A minibinder against a SUKH-3 domain protein

The surface covered by the starting binder lies at the C-terminal end of the target, a SUKH-3 domain containing protein from Cytophagales. There a short strand offers backbone groups for hydrogen bonding, next to a loop bearing a pair of aspartates. The binder is a minibinder of 93 residues. All structures and outcomes here come from computational prediction and scoring of the interface, and none has been confirmed by experiment.

Target sequence: MISFSDEVLQLLQEAGWYKGRSVDTNRYAAATRANNCAWQEPAQRFLAEFGGLLLRFLRRDGSVTTLHFNVSQALATHNSSQVFTDCMARLGSEGLTVIGQAYAEDLVLLMDGEGRVYGGGCDDCLYLIAHSGEEAIETICLDLAFEVV

Starting binder sequence: MSALRRVVEIIRRVIEEAAREEGLELPDSGRIYREPRSTPRRLILRVEVPPEIVDIVAERLRRAREEGKLPSGTEIRLALLDEEEGEIVAVIR

The binder's first strand pairs with the target's strand, with backbone hydrogen bonds from Ile32 to target Val148 and from Arg34 to target Phe146. Binder Tyr33 lies against target Phe146 and Glu147, and binder Pro36 covers target Asp143, Leu144 and Ala145. At the binder's N-terminus and along its first helix, Ser2, Leu4 and Arg5 meet the target loop from Asp123 to Cys125, while Val8 and Arg12 reach target Val148.

The first variant, R5Y+R31K, ranks about level with the starting design. Binder Arg5 forms a salt bridge with target Asp124 but also sits near the positive charge of target Arg90. Tyrosine gives up both the attraction and the repulsion, which may offset each other, and rests on target Asp124 and Cys125. On the binder's strand, Lys31 touches target Glu147 as the arginine does. Neither substitution is kept.

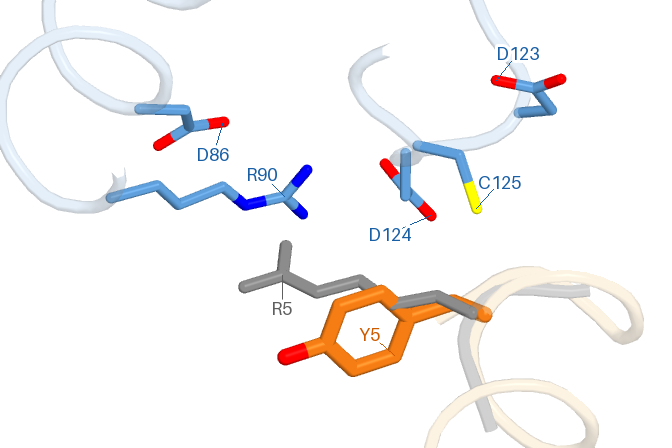
R5Y is shown with the old side chain in gray, the new one in orange, and target Asp86, Arg90, Asp123, Asp124 and Cys125 in blue. Here and below, any dashes link polar atoms that lie close in one sampled model; the text goes by what most predictions agree on, which may be fewer bonds.

R34E+E35Q also leaves the ranking about where it is, so the starting design stays. Binder Glu34 preserves the backbone bond to target Phe146 and the contact with target Tyr127. It adds a hydrogen bond to that tyrosine, perhaps paid for by bringing a negative charge near target Asp123. Binder residue 35 only grazes target Ala145, whether glutamate or glutamine.

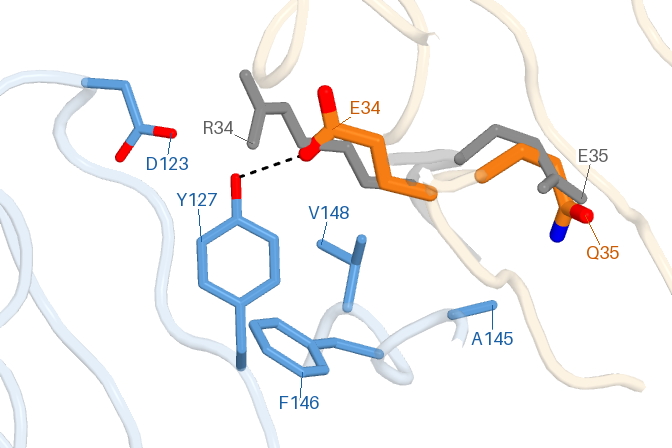
R34E+E35Q is shown with target Asp123, Tyr127, Ala145, Phe146 and Val148.

R5E+R34P ranks far lower and is discarded. The prediction cannot place this binder reliably, so any explanation rests on the old contacts. Proline has no amide hydrogen and fits strands poorly, which could break the pairing with target Phe146. Glutamate at binder position 5 would face target Asp124 with a like charge. Either change could be responsible.

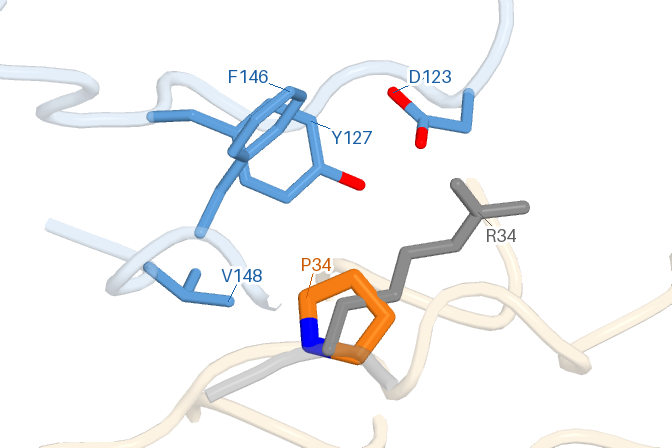
R34P is laid onto the earlier design's pose, beside target Asp123, Tyr127, Phe146 and Val148.

P50F+D55E ranks higher and becomes the best design so far. Position 50 lies in a binder loop and position 55 in its second helix, and neither makes lasting contact with the target before or after substitution. The contacts do not explain the gain, and both substitutions are carried forward.

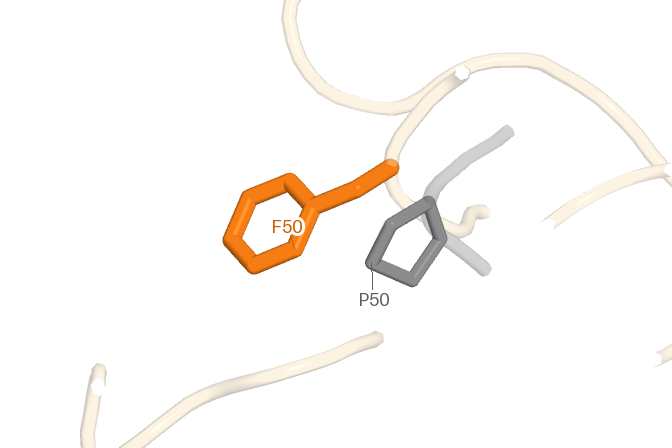
P50F is shown, with no target residue near enough to be drawn.

Added to this new design, M1Y+S2R is expected to hurt and is not kept. Binder Tyr1 settles against target Cys122 and Asp123, where methionine only brushes target Asp124. Binder Arg2, however, loses the hydrogen bonds that serine makes to target Asp124 and to the backbone of target Asp123. Although arginine complements the loop's charge, a small hydrogen-bonding residue seems to fit it better.

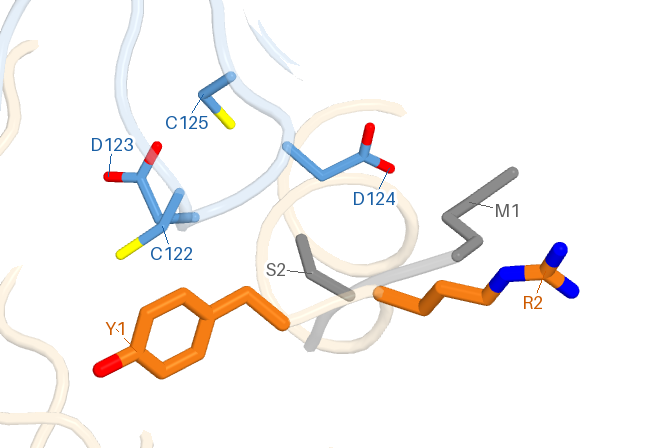
M1Y+S2R is shown with target Cys122, Asp123, Asp124 and Cys125.

With R5K+R34E the ranking is essentially unchanged, and the pair is left behind. Binder Lys5 still lies on target Asp124, without the salt bridge or the close approach to target Arg90. In the best design so far, binder Arg34 forms a salt bridge with target Asp123, and glutamate exchanges it for a like-charge approach and a hydrogen bond to target Tyr127. The backbone bond to target Phe146 persists, suggesting that strand pairing matters more here than charge.

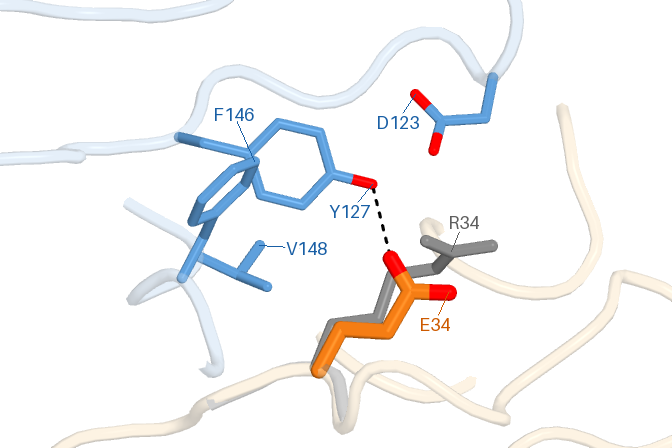
R34E is shown among target Asp123, Tyr127, Phe146 and Val148.

I32M+R34I is inferior by the score and is dropped. Both binder strand positions retain their backbone bonds. Ile34 touches target Tyr127 and Val148 but cannot form the salt bridge to target Asp123, and binder Arg12 loses its hydrogen bond to the backbone of target Val148. Since the glutamate variants tolerate losing that salt bridge, a likelier cause is that one of the new side chains disturbs the fit around target Val148.

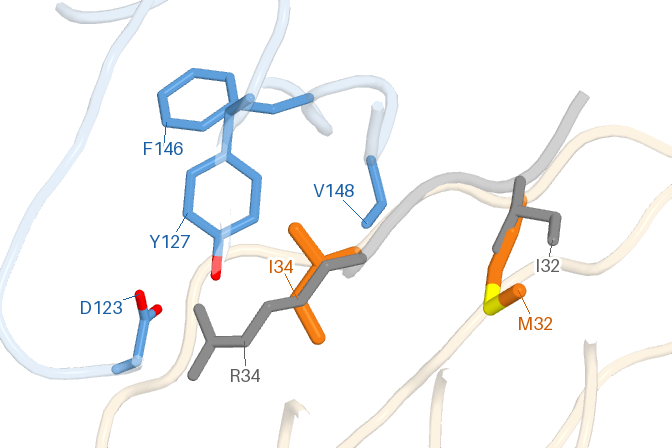
I32M+R34I is shown with target Asp123, Tyr127, Phe146 and Val148.

R12A+R37H ranks worse than the best design so far, which stands. Alanine is too short to reach from the binder's helix to the target, and the hydrogen bond to the backbone of target Val148 disappears. In the binder loop after the strand, His37 gives up only a glancing contact with target Arg60. The loss of Arg12 is the more plausible cause, though it is not tested alone.

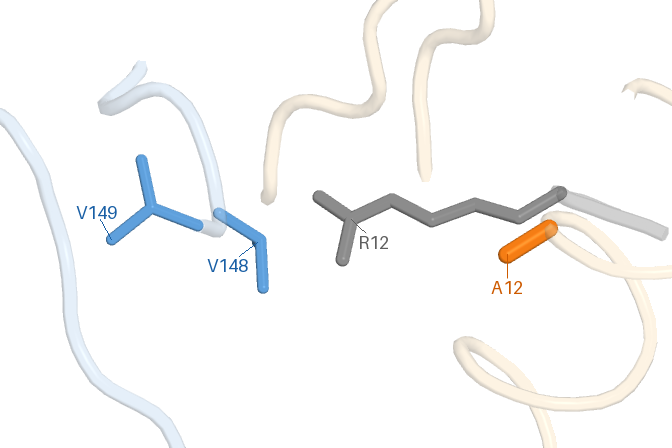
R12A is shown near target Val148 and Val149.

V8Q+R37G is expected neither to help nor to hurt, and is not adopted. Binder Gln8 maintains valine's contact with target Val148 and adds a hydrogen bond to the backbone of target Val149. Binder Gly37 loses touch with target Arg60, which the neighboring Pro36 now meets, while binder Ser2 loses its backbone bond to target Asp124. These gains and losses appear to balance.

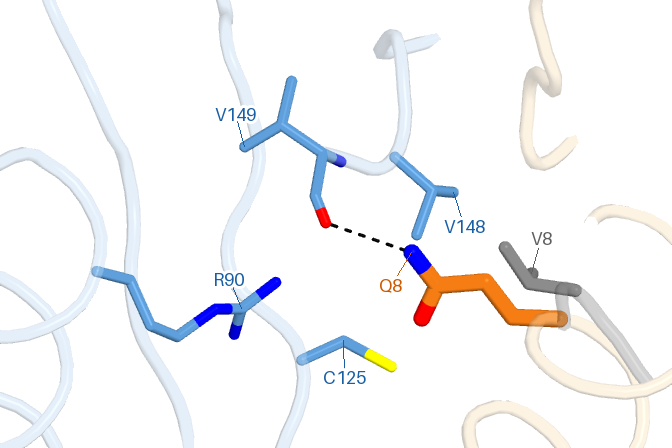
V8Q is shown with target Arg90, Cys125, Val148 and Val149.

R5Y+R12L ranks far worse and is set aside, with no dependable arrangement of the complex to inspect. Tyrosine at binder position 5 is tolerated in R5Y+R31K, so suspicion falls on Leu12, whose side chain cannot donate a hydrogen bond to target Val148. This agrees with the alanine variant, although removing both arginines from the helix together may add to the cost.

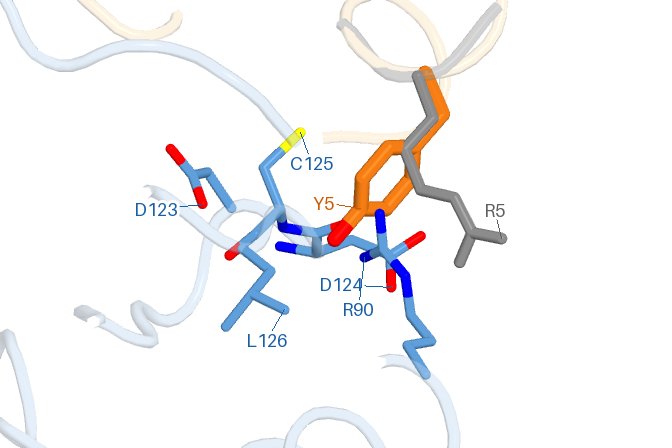
R5Y is laid onto the earlier design's pose, beside target Arg90, Asp123, Asp124, Cys125 and Leu126.

P51R+E84G ranks about the same as the best design so far and is not retained. Both positions lie in binder loops that stay clear of the target with either the old or the new residues, which is consistent with the lack of effect.

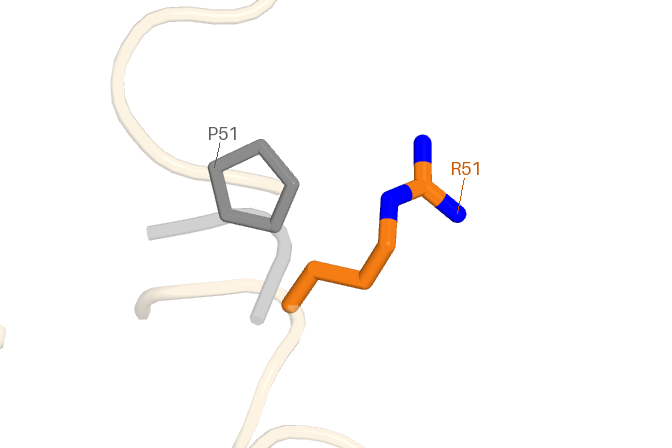
P51R is shown, with no target residue within drawing distance.

I32D+R37V is expected to hurt greatly and is rejected. The binder's position on the target becomes uncertain. Its Ile32 normally pairs with target Val148, and aspartate, a poor strand former, would put a charge beside that nonpolar residue. This seems more damaging than replacing binder Arg37, which only skims target Arg60, but the two effects cannot be separated.

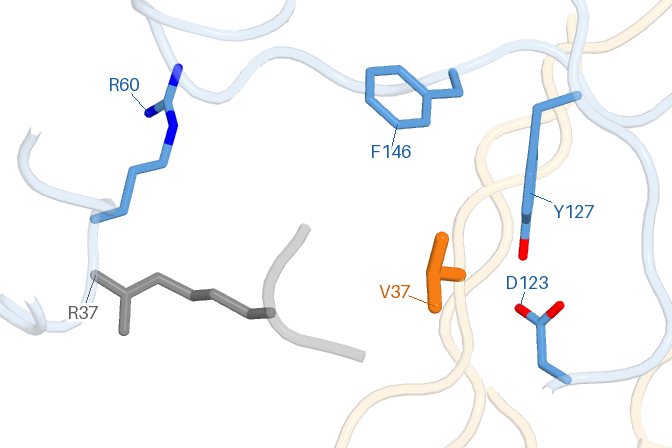
R37V is laid onto the earlier design's pose, with target Arg60, Asp123, Tyr127 and Phe146.

R5G+R31Y is far inferior by the score and is not kept. Again, no trustworthy complex is predicted. Arginine, lysine and tyrosine at binder position 5 all lean on target Asp124, whereas glycine has no side chain to do so and tends to weaken helices. Tyrosine at binder position 31, where arginine meets target Glu147 in the starting design, may also contribute.

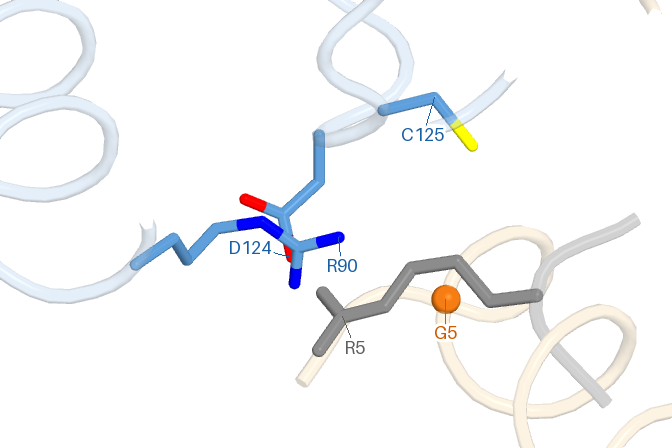
R5G is shown with target Arg90, Asp124 and Cys125.

R37P+S38E ranks better, and both substitutions enter the best design so far. Binder Pro37 rests against target Arg59, replacing arginine's marginal contact with target Arg60. Binder Glu38 just reaches target Asp61, where serine has no consistent partner. Proline may stiffen the loop, and the shift toward negative charge may suit the two target arginines, but neither substitution can be credited alone.

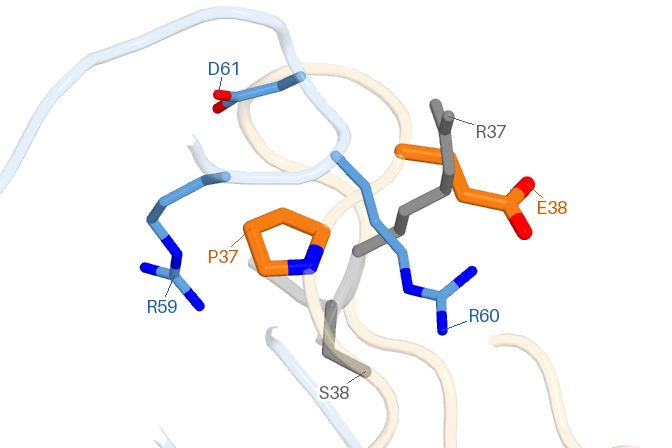
R37P+S38E is shown with target Arg59, Arg60 and Asp61.

R34K+E38F ranks higher still and is carried forward. Binder Lys34 retains the backbone bond to target Phe146 and the contact with target Tyr127, but loses arginine's hydrogen bond to that tyrosine and its salt bridge to target Asp123. Binder Phe38, unlike the glutamate at the fringe of the interface, nestles among target Tyr103, Leu107, Tyr127 and Phe146, and its backbone forms a hydrogen bond with target Arg59. Binder Pro37 now also touches target Asp61, and binder Pro40 meets target Asp106 and Cys122. Burying a ring in this largely aromatic patch probably accounts for the gain, though no variant isolates it.

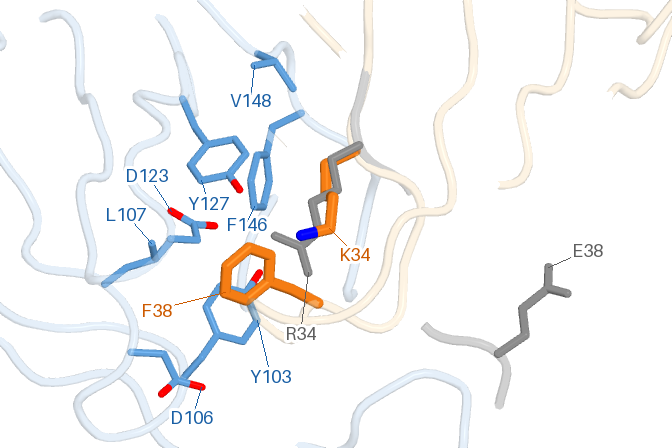
R34K+E38F is shown with target Tyr103, Asp106, Leu107, Asp123, Tyr127 and Phe146.

D28S+P37G ranks far lower and is discarded. Binder loop position 28 stays away from the target in both forms. Gly37 loses proline's contacts with target Arg59 and Asp61, and the losses extend along the binder loop: Phe38 parts from target Phe146, and Pro40 from target Asp106 and Cys122. Binder Arg31 regains contact with target Glu147, evidently without making up for them. Glycine is tolerated in V8Q+R37G, so a rigid residue at position 37 may matter chiefly once the loop has Phe38 to hold in place.

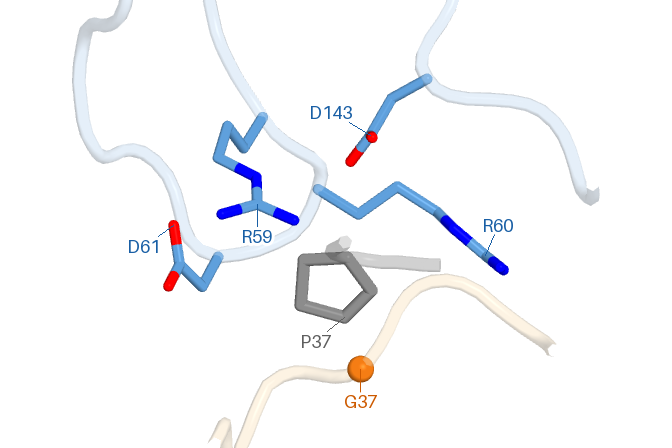
P37G is shown with target Arg59, Arg60, Asp61 and Asp143.

K34I+E35L ranks far worse, leaving the best design so far unchanged. Binder Ile34 keeps lysine's contacts and adds target Val148, Leu35 sits more closely on target Ala145 than glutamate does, and binder Leu4 reaches target Tyr127. Yet binder Ser2 loses its backbone bond to target Asp124, and binder Pro36 separates from target Arg60 and Asp143. Both variants containing Ile34 lose ground, which suggests that a branched side chain here shifts the surrounding interface, although each carries a second substitution.

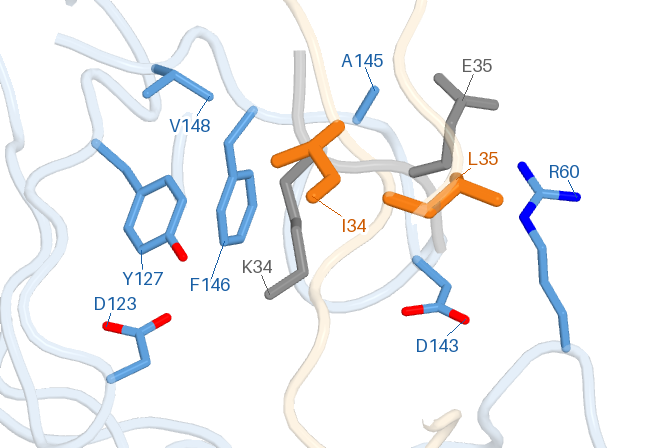
K34I+E35L is shown with target Arg60, Tyr127, Asp143, Ala145, Phe146 and Val148.

The best design overall differs from the start by R34K+R37P+S38F+P50F+D55E. It ranks far higher than the starting design, and its interface is predicted with confidence.

Final binder sequence: MSALRRVVEIIRRVIEEAAREEGLELPDSGRIYKEPPFTPRRLILRVEVFPEIVEIVAERLRRAREEGKLPSGTEIRLALLDEEEGEIVAVIR

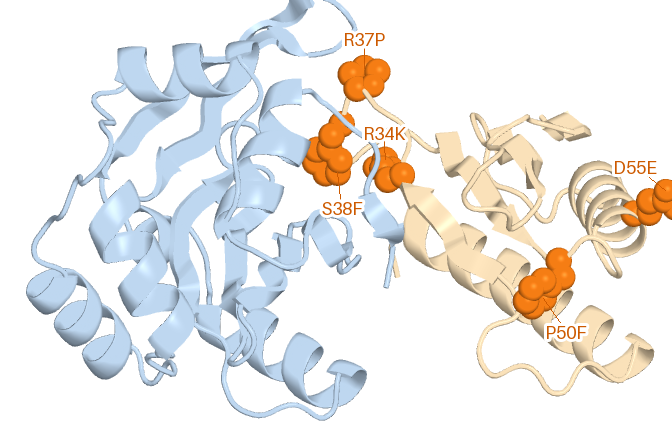
The whole final complex is shown with the target in pale blue, the binder in pale orange and the side chains that differ from the start as orange spheres.

The predictions favor a binder that pairs a strand with target Phe146 and Val148 and supports it on both sides. In the binder's strand they favor a nonpolar Ile32, with Tyr33 and the following Pro36 providing contacts that no substitution tests. Binder position 34 takes a long polar side chain of either charge. On one side, the favored binder residues are a small hydrogen-bonding Ser2 at the acidic loop, a substantial side chain such as arginine, lysine or tyrosine at position 5, and Arg12 reaching the target backbone. On the other, they are a rigid Pro37 against target Arg59 and an aromatic Phe38 among target Tyr103, Leu107, Tyr127 and Phe146. Binder Phe50 and Glu55 are favored as a pair, for no reason visible at the interface.

Because the substitutions come in pairs, what to avoid in the binder is inferred: arginine at position 2, glycine or glutamate at 5, nonpolar replacements at 12, aspartate at 32, proline or isoleucine at 34, and glycine at 37 once Phe38 is present. Added nonpolar contact is not expected to help when it comes at the cost of the hydrogen bonds made by the binder's Ser2 or Arg12.